Scientist: The target is a type II toxin-antitoxin system HicB family antitoxin from Hyphomicrobiales.

Target sequence: MDYPIVIAPLSEDDGGGYVALAPDLLGCMSDGETPGEAAVAIQRAIEEWIDLAKRRGMDVPAPGSASKRQAAEKATLLKELRAVATSIDAVEARVDAVERMVREIEEKIEHVGAWERFAVLAGVPAARETVRDKHPS

Starting minibinder: MKKIKLKLELDDDVIEASNIEVEYVDIVLKKIKDKILEKLKKKNPEKAKRFEAFVNYFFENNGLIPPSVAEFILKRFLKPEFKVYVKVEIIN

The predicted pose of the binder on its target:
Amino acid sequence: MDYPIVIAPLSEDDGGGYVALAPDLLGCMSDGETPGEAAVAIQRAIEEWIDLAKRRGMDVPAPGSASKRQAAEKATLLKELRAVATSIDAVEARVDAVERMVREIEEKIEHVGAWERFAVLAGVPAARETVRDKHPS
Amino acid sequence: MKKIKLKLELDDDVIEASNIEVEYVDIVLKKIKDKILEKLKKKNPEKAKRFEAFVNYFFENNGLIPPSVAEFILKRFLKPEFKVYVKVEIIN
């Protein structure tokens, strides 16, 4: 079976040359001084990987299976991001509800002194005053 | 059953393991990991973290480490901090 490979240059911090890897086979990597040498080296690593997997009774991933797994992981991430976005909308709805509650409280207290109105809106304890029904006689 | 001989030179230090069945290369790497980490931390702590994370990922996820991959890991994670010679020979 032909497994796709990825070949990329290595930085000087990683010792230079080229790395090769087979994305379908977890941890299957090799290197070479040139891309061609890396391509040859990774074929050996693939053969060893498959042989070892069989000796351990493990299933050998099919060529191209990494792309399918990657697509599934992306789909899961998108579901999680959509859920977060829905939660943000829910927070906005609760903010709107709180704003309506504040307006209702303001309407109810507008018959009381301005100080009590400020205390309610600012969340500061107001001086306690018993509001009684006063009518000018 | 195929066996391996592993020789790793880090500057002047030499680590050897022999008479190991090819299926147990990962166990050998696990045994020498801490010694390698101790030396690498002194020279490049960030690369030591990368090496430890990489090797631990294989062990935690039942990753396979064939002989040529073990050679790659030892060769690449230790350069250029060390003058590295690594050889993993298959012995029939």

Colleague: All structures and binding outcomes here are computed by a model rather than measured.

Scientist: The first trial changes the binder's Leu8 to Val, Lys41 to Arg and Arg76 to Asn. Only Arg76 has steady target contacts: it packs on Leu10, forms a salt bridge with Asp31 and hydrogen-bonds to the Asp14 and Gly16 backbone. What happens?

Colleague: The variant is predicted to bind worse, with no reliable placement on the target. Short, neutral Asn probably cannot replace those contacts, though the other mutations may contribute.

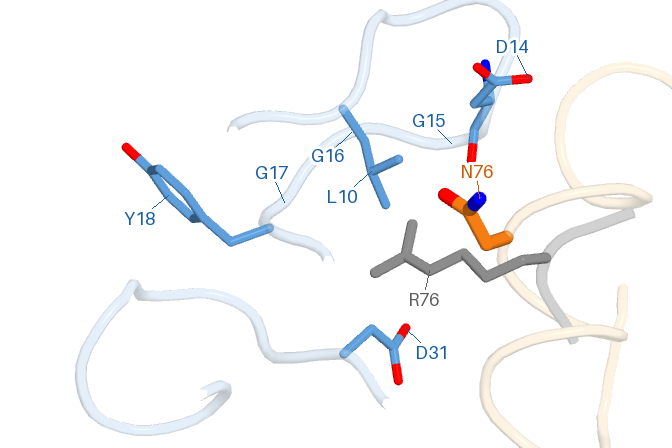
Arg76 to Asn overlaid on the earlier pose near target Leu10, Asp14 and Asp31, with the old side chain gray, the new orange and target residues blue. In every panel, a dashed line is a polar contact in that particular model; only those that persist from model to model count as bonds in the text.

Scientist: Back on the starting design, what about Arg50 to Leu, Phe54 to Ser and Ile65 to Leu? Arg50 pairs with target Asp14, while Phe54 grazes Met29 and Ile65 grazes Leu52.

Colleague: Predicted binding is far worse, and the complex is uncertain. Losing both a charge pair and an aromatic ring from the second helix could explain it.

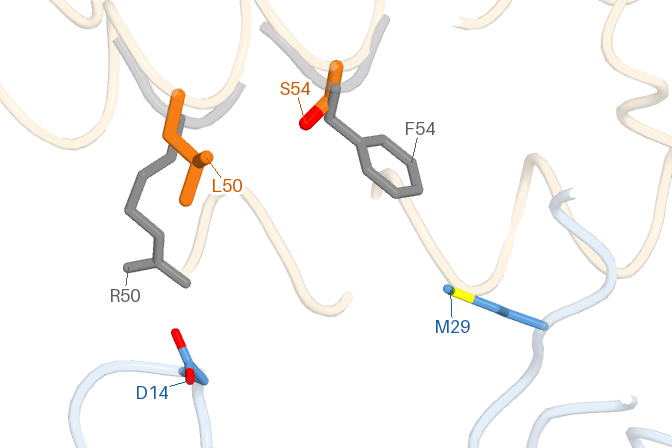
Arg50 to Leu and Phe54 to Ser overlaid on the earlier pose, by target Asp14 and Met29.

Scientist: Next come Leu64 to Phe, Arg76 to Trp and Pro80 to Arg. Loop residue Leu64 nestles against target Trp49, Leu52, Ala53, Arg56 and Met58. Arg76 pairs with Asp31, and Pro80 skims Glu12 and Asp13.

Colleague: This is predicted to bind far worse, without a dependable pose. Phe may fit Leu64's niche poorly, and Trp gives up a salt bridge.

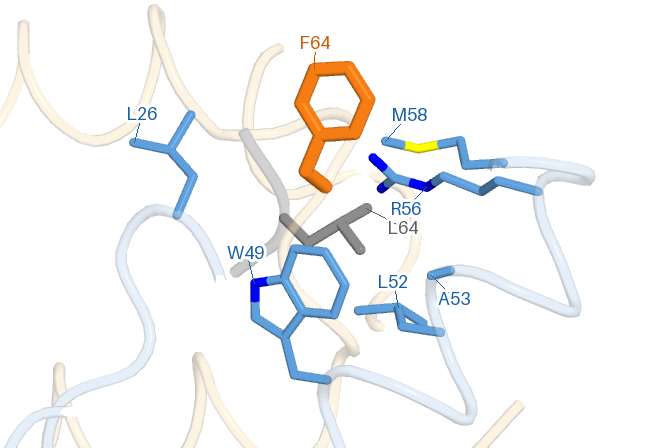
Leu64 to Phe overlaid on the earlier pose, among target Trp49, Leu52 and Met58.

Scientist: And Val22 to Tyr, Leu64 to Asn and Ser68 to Asn? Val22 brushes target Leu52, Leu64 fills that niche, and Ser68 hydrogen-bonds to Glu48 through backbone and side chain.

Colleague: It is predicted to bind worse, and no clear arrangement emerges. One likely cost is putting a polar amide against a largely hydrophobic patch.

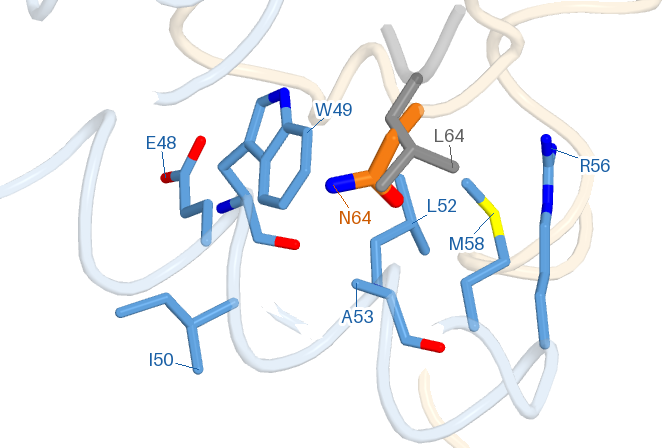
Leu64 to Asn overlaid on the earlier pose, near target Trp49, Leu52 and Met58.

Scientist: What of Arg50 to Leu, Leu64 to Gln and Ser68 to Asp? The originals contact target Asp14, the Trp49 patch and Glu48, respectively.

Colleague: The prediction is far worse binding, again with no trustworthy pose. Asp68 would bring negative charge beside target Glu48, probably compounding the lost salt bridge and hydrophobic packing.

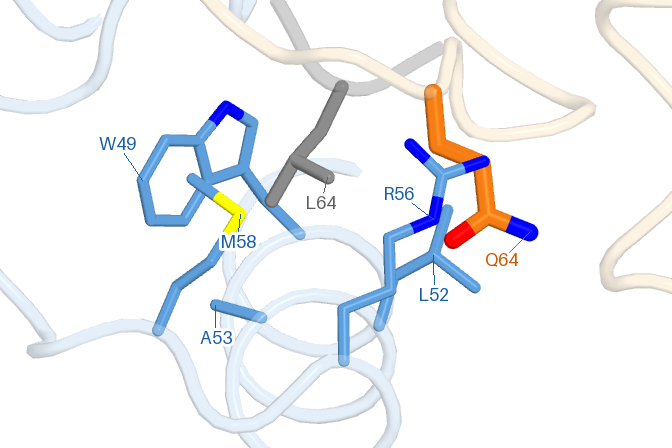
Leu64 to Gln overlaid on the earlier pose, beside target Trp49, Leu52 and Ala53.

Scientist: How about Phe54 to Met and Phe58 to Asn? Phe54 lightly touches target Met29, and Phe58 rests on Gly27.

Colleague: Predicted binding is about the same, so the starting design remains the running best. Met54 packs against target Phe118, while Asn58 only skims Gly27. The gain and loss may cancel.

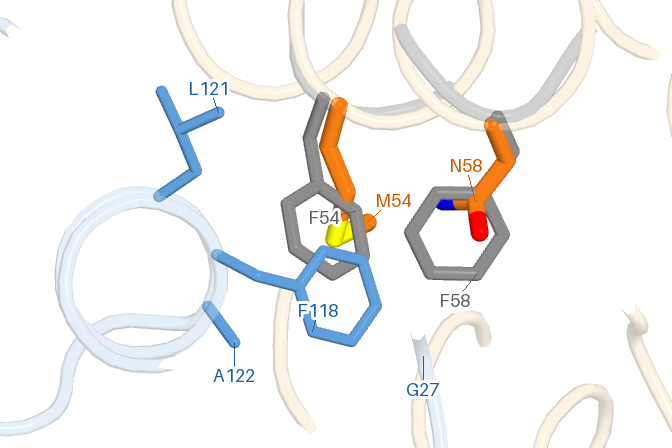
Phe54 to Met and Phe58 to Asn near target Gly27 and Phe118, with the old binder overlaid on the new pose.

Scientist: Then Leu8 to Val with Lys47 to Arg? Leu8 has no lasting target contact, and Lys47, in the second helix, hydrogen-bonds to the backbone of target Asp13.

Colleague: This is predicted to bind better, and both mutations enter the running best. Arg47 forms a salt bridge with target Asp14, where binder Pro80 now packs too. Arginine's broad charged tip plausibly suits this acidic loop, though Val8's share is unknown.

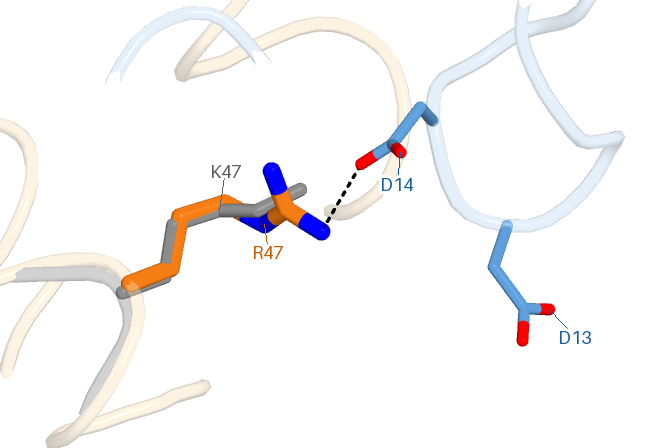
Lys47 to Arg beside target Asp13 and Asp14, with the old binder overlaid on the new pose.

Scientist: From there, what about Arg50 to His, Tyr57 to Asn and Lys79 to Phe? Arg50 now grazes target Asp14 and the stretch from Val120 to Gly123. Tyr57 lies on Ala114 and Phe118, and Lys79 pairs with Glu33.

Colleague: It is predicted to bind far worse, and its placement is unreliable. Removing ring packing and positive charge together probably weakens separate parts of the interface.

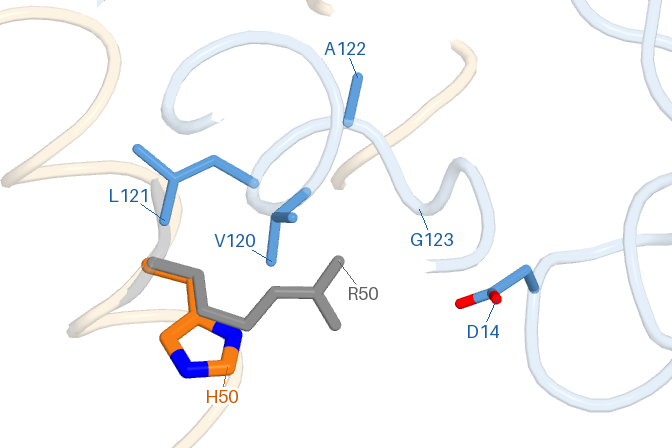
Arg50 to His overlaid on the earlier pose, near target Asp14 and Leu121.

Scientist: Consider Val69 to Ile, Lys79 to Leu and Ile90 to Val. Val69 packs on target Cys28, Lys79 pairs with Glu33, and Ile90 brushes Arg44 and Glu48.

Colleague: Binding is predicted to be worse, in a different pose. Ile69 meets target Leu26, Trp49 and Met58, while Leu79 and Val90 make no stable contact. The new packing apparently does not make up for the lost salt bridge or the repositioning.

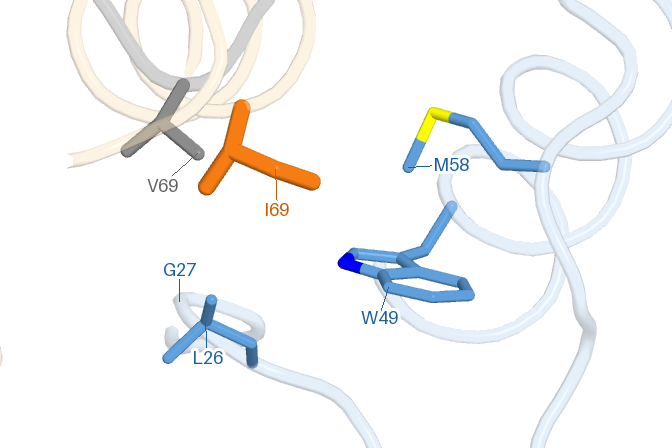
Val69 to Ile near target Leu26, Trp49 and Met58, with the old binder overlaid on the new pose.

Scientist: What about binder Leu10 to Ile, Val25 to Leu and Gly63 to Leu? The first two have no steady target contact, and Gly63, in a loop, just reaches target Arg56.

Colleague: This is predicted to bind far better, and all three join the running best. Leu63 packs on target Leu26, and binder Lys2 gains a salt bridge with Asp51 and packing on Arg55. Covering hydrophobic surface where glycine offers no side chain is a plausible reason. Ile10 and Leu25 stay off the interface but could help through the fold.

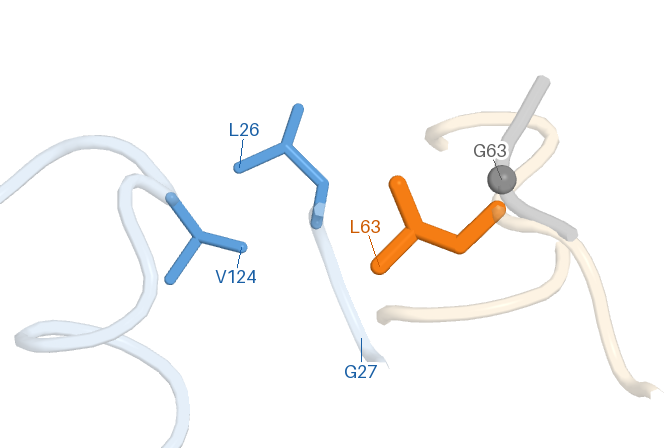
Gly63 to Leu beside target Leu26, Gly27 and Val124.

Scientist: Next are Ser18 to Glu, Lys41 to Arg and Arg76 to Gln. Only Arg76 engages the target, at Leu10, Asp14, Gly16 and Asp31.

Colleague: Far worse binding is predicted. The pose shifts, leaving Gln76 grazing target Met29, Ala45 and Glu48. Binder Lys79 loses its Glu33 salt bridge and Lys2 its Arg55 packing. Glu18 and Arg41 make no steady contact, so the cause of the shift is unclear.

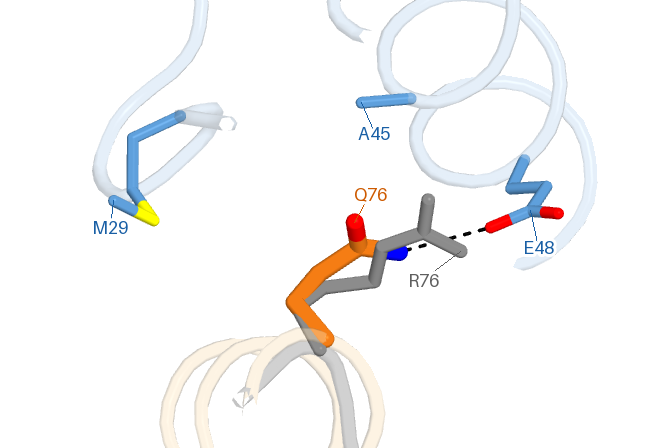
Arg76 to Gln with target Met29, Ala45 and Glu48, and the old binder overlaid on the new pose.

Scientist: And Arg76 to Gln alongside Ile20 to Val and Val84 to Tyr? Arg76 starts with the same contacts, and the two strand residues have no steady ones.

Colleague: Predicted binding is essentially unchanged, and the running best stays. Gln76 hydrogen-bonds to the backbone of target Asp14 and Ala122. Binder Phe54 gains Leu121 and Lys79 gains Gly15 and Gly16, while Glu23 loses Leu52, Arg55 and Arg56. Evidently Arg76 is replaceable in some combinations.

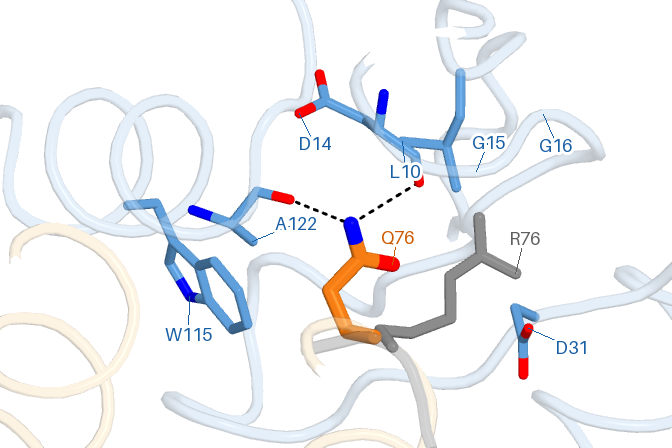
Arg76 to Gln near target Asp14, Asp31 and Ala122.

Scientist: What about Glu9 to Lys, Arg76 to His and Val84 to Tyr? Again only Arg76 holds the target, including through Asp31.

Colleague: The variant is predicted to bind better, and all three are carried forward. His76 packs on target Leu10 and Ala122 and hydrogen-bonds to the Ala122 backbone. Binder Arg50, Ala53 and Phe54 all engage Leu121. A compact polar ring may let that target helix settle closer, though Lys9 and Tyr84 could contribute without touching it.

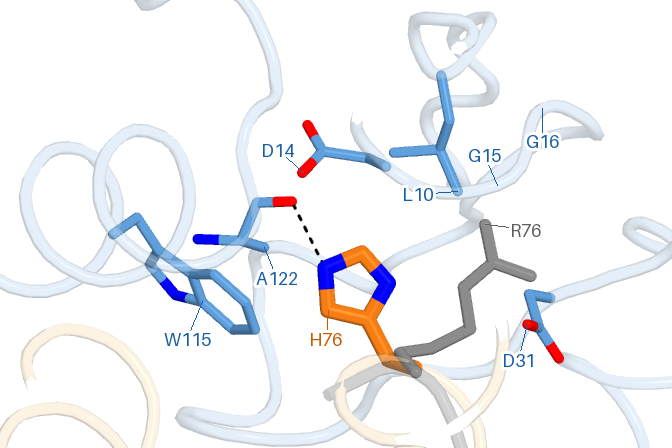
Arg76 to His near target Leu10, Asp31 and Ala122.

Scientist: Now Ile65 to Thr, Pro66 to Ala and Phe72 to Leu? Ile65 grazes target Leu52, and Pro66 packs on Glu48, Trp49 and Leu52. Phe72, in the third helix, covers Val19, Met29, Ser30 and Asp31.

Colleague: That is predicted to bind far worse, with no convincing pose. Smaller side chains probably leave gaps against both the target's helix and its strands.

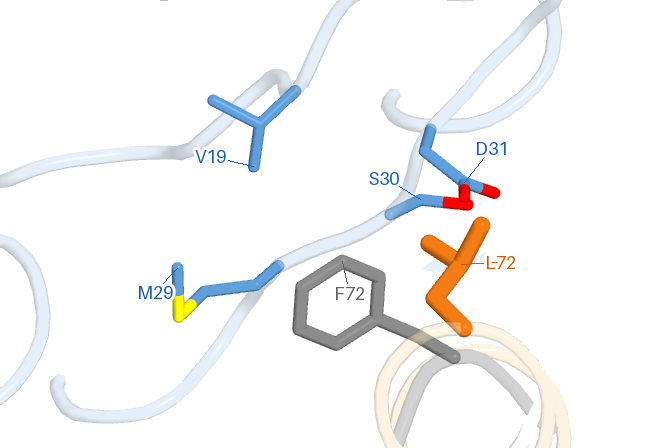
Phe72 to Leu overlaid on the earlier pose, by target Val19, Met29 and Asp31.

Scientist: How about Phe54 to Leu and Lys75 to Leu? Phe54 now packs on target Met29, Phe118 and Leu121, and Lys75 forms a salt bridge with Asp31.

Colleague: Predicted binding becomes far worse. Leu54 keeps Phe118 and Leu121 but loses Met29, Leu75 has no steady partner, and binder Arg50 loses its hydrogen bond to Leu121. With Arg76 already gone, losing Asp31's remaining positive partner may be especially costly.

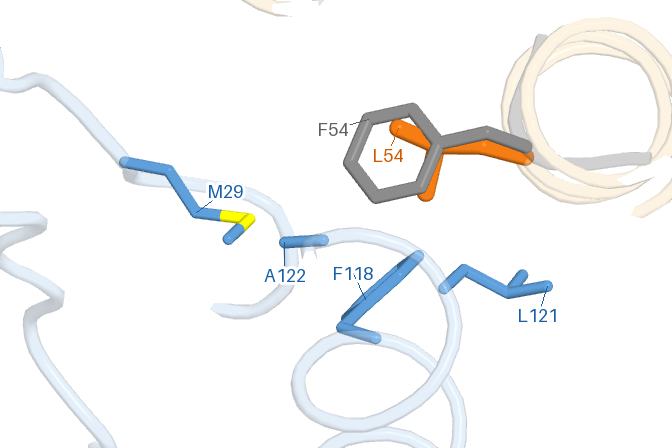
Phe54 to Leu among target Met29, Phe118 and Leu121.

Scientist: And Glu23 to Thr with Lys75 to Met? Glu23 packs on target Arg55 and makes a backbone hydrogen bond to Arg56, while Lys75 pairs with Asp31.

Colleague: This too is predicted to bind far worse. Thr23 keeps both contacts and adds Leu52, but Met75 merely brushes Asp31. That points toward lysine's missing charge, although Glu23's charge near two arginines could also matter.

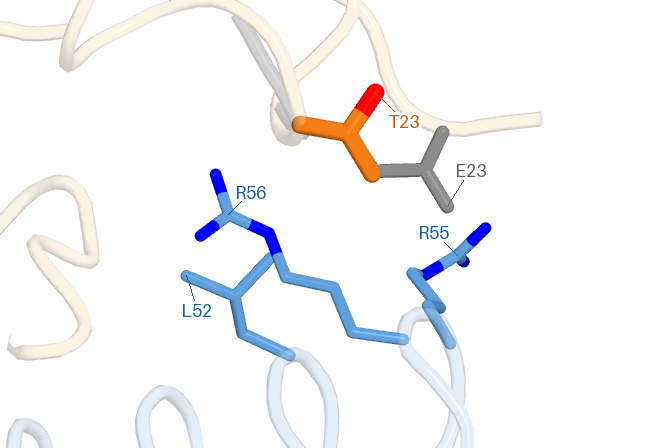
Glu23 to Thr beside target Leu52, Arg55 and Arg56.

Scientist: What of Met1 to Leu, Lys75 to Leu and Ile90 to Ser? Met1 skims target Arg55, Lys75 pairs with Asp31, and Ile90 skims Glu48.

Colleague: It is predicted to bind worse. Leu1 still skims Arg55, while Leu75 and Ser90 lack steady contacts. Binder Arg47 gains packing on Asp14, and Lys79 abandons Gly15 and Glu33 to pair with Asp31. That switch may partly compensate, suggesting that Asp31 favors a positive neighbor.

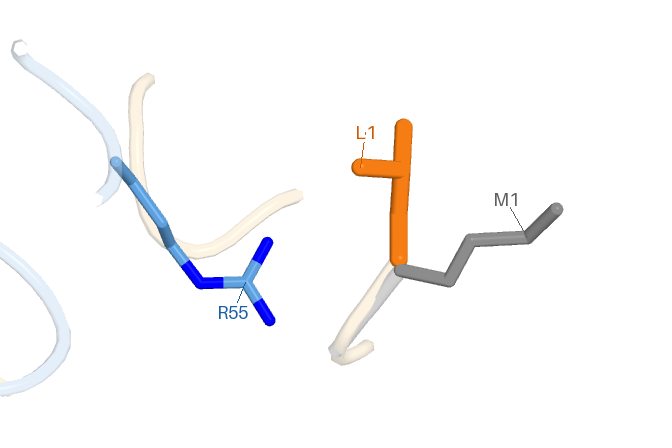
Met1 to Leu beside target Arg55.

Scientist: Then Phe58 to Leu, Pro66 to Ala and Phe72 to Leu? Phe58 rests on target Gly27 and Phe118, Pro66 on the Trp49 helix, and Phe72 on the strands around Met29.

Colleague: The prediction is far worse binding, with no settled pose. Ala66 and Leu72 appear together in both trials containing them, so their reduced packing is suspect, but I cannot separate their effects.

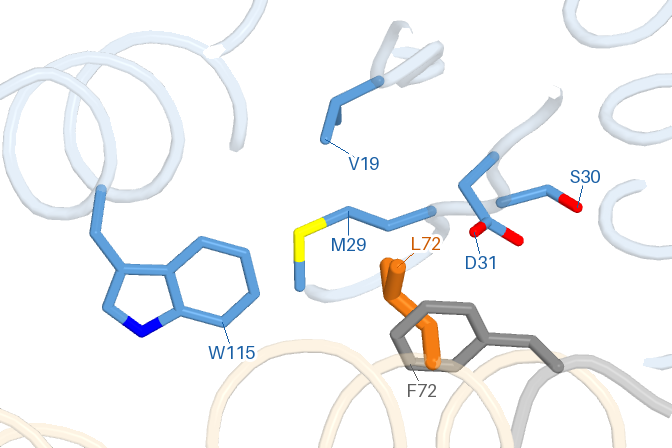
Phe72 to Leu near target Val19, Met29 and Trp115.

Scientist: What about Glu23 to Arg, Tyr57 to Phe and Ile65 to Val? Glu23 contacts target Arg55 and Arg56, Tyr57 packs on Ala114, Arg117 and Phe118, and Ile65 grazes Leu52.

Colleague: This is predicted to bind worse. Phe57 and Val65 preserve their contacts. Arg23 keeps the backbone bond to Arg56 but loses Arg55, and binder Val22 moves from Arg55 to Leu52. Repulsion between Arg23 and the target's arginines is a likely cause.

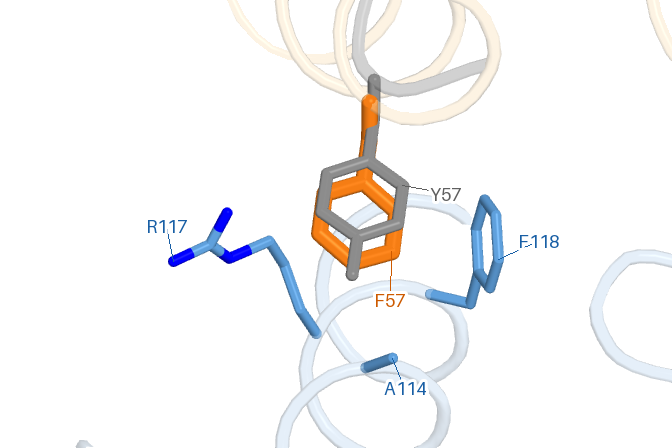
Tyr57 to Phe against target Ala114, Arg117 and Phe118.

Scientist: Which design is best overall?

Colleague: The one combining Leu8 to Val, Glu9 to Lys, Leu10 to Ile, Val25 to Leu, Lys47 to Arg, Gly63 to Leu, Arg76 to His and Val84 to Tyr. It is predicted to bind far better than the start, with a confidently modelled interface.

Final sequence: MKKIKLKVKIDDDVIEASNIEVEYLDIVLKKIKDKILEKLKKKNPERAKRFEAFVNYFFENNLLIPPSVAEFILKHFLKPEFKYYVKVEIIN

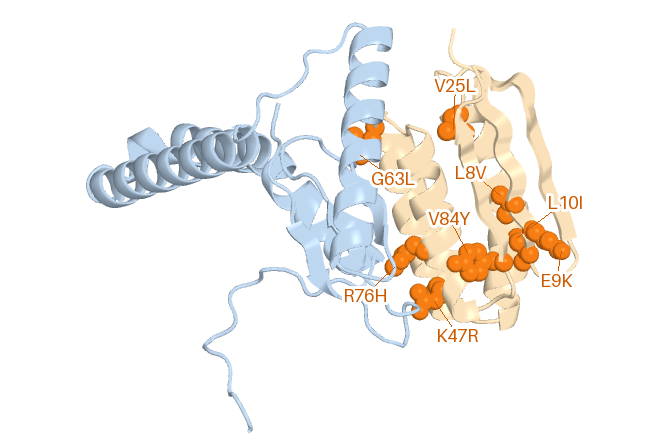
The whole final complex, with the target pale blue, the binder pale orange and side chains differing from the start as orange spheres.

Scientist: So what does this target want from a binder?

Colleague: The predictions favor a hydrophobic center, with binder Leu63 on target Leu26, Leu64 and Pro66 around Trp49, and Phe72 over Val19 and Met29. The rings of Phe54, Tyr57 and Phe58 cover target Phe118 and its surroundings. Small, polar Ser68 bonds to Glu48, and His76 both packs and hydrogen-bonds at Ala122.

Around that center, they favor complementary charges: binder Arg47 and Arg50 at target Asp14, Lys75 at Asp31, Lys79 at Glu33, and acidic Glu23 and Asp26 near Arg55 and Arg56.

Since the mutations come in groups, individual assignments remain inferences. Still, the predictions argue against neutralizing Lys75 or Lys79, replacing Leu64 with a polar or bulkier residue, shrinking Pro66 and Phe72 together, or adding like charges beside target Glu48 and Arg55.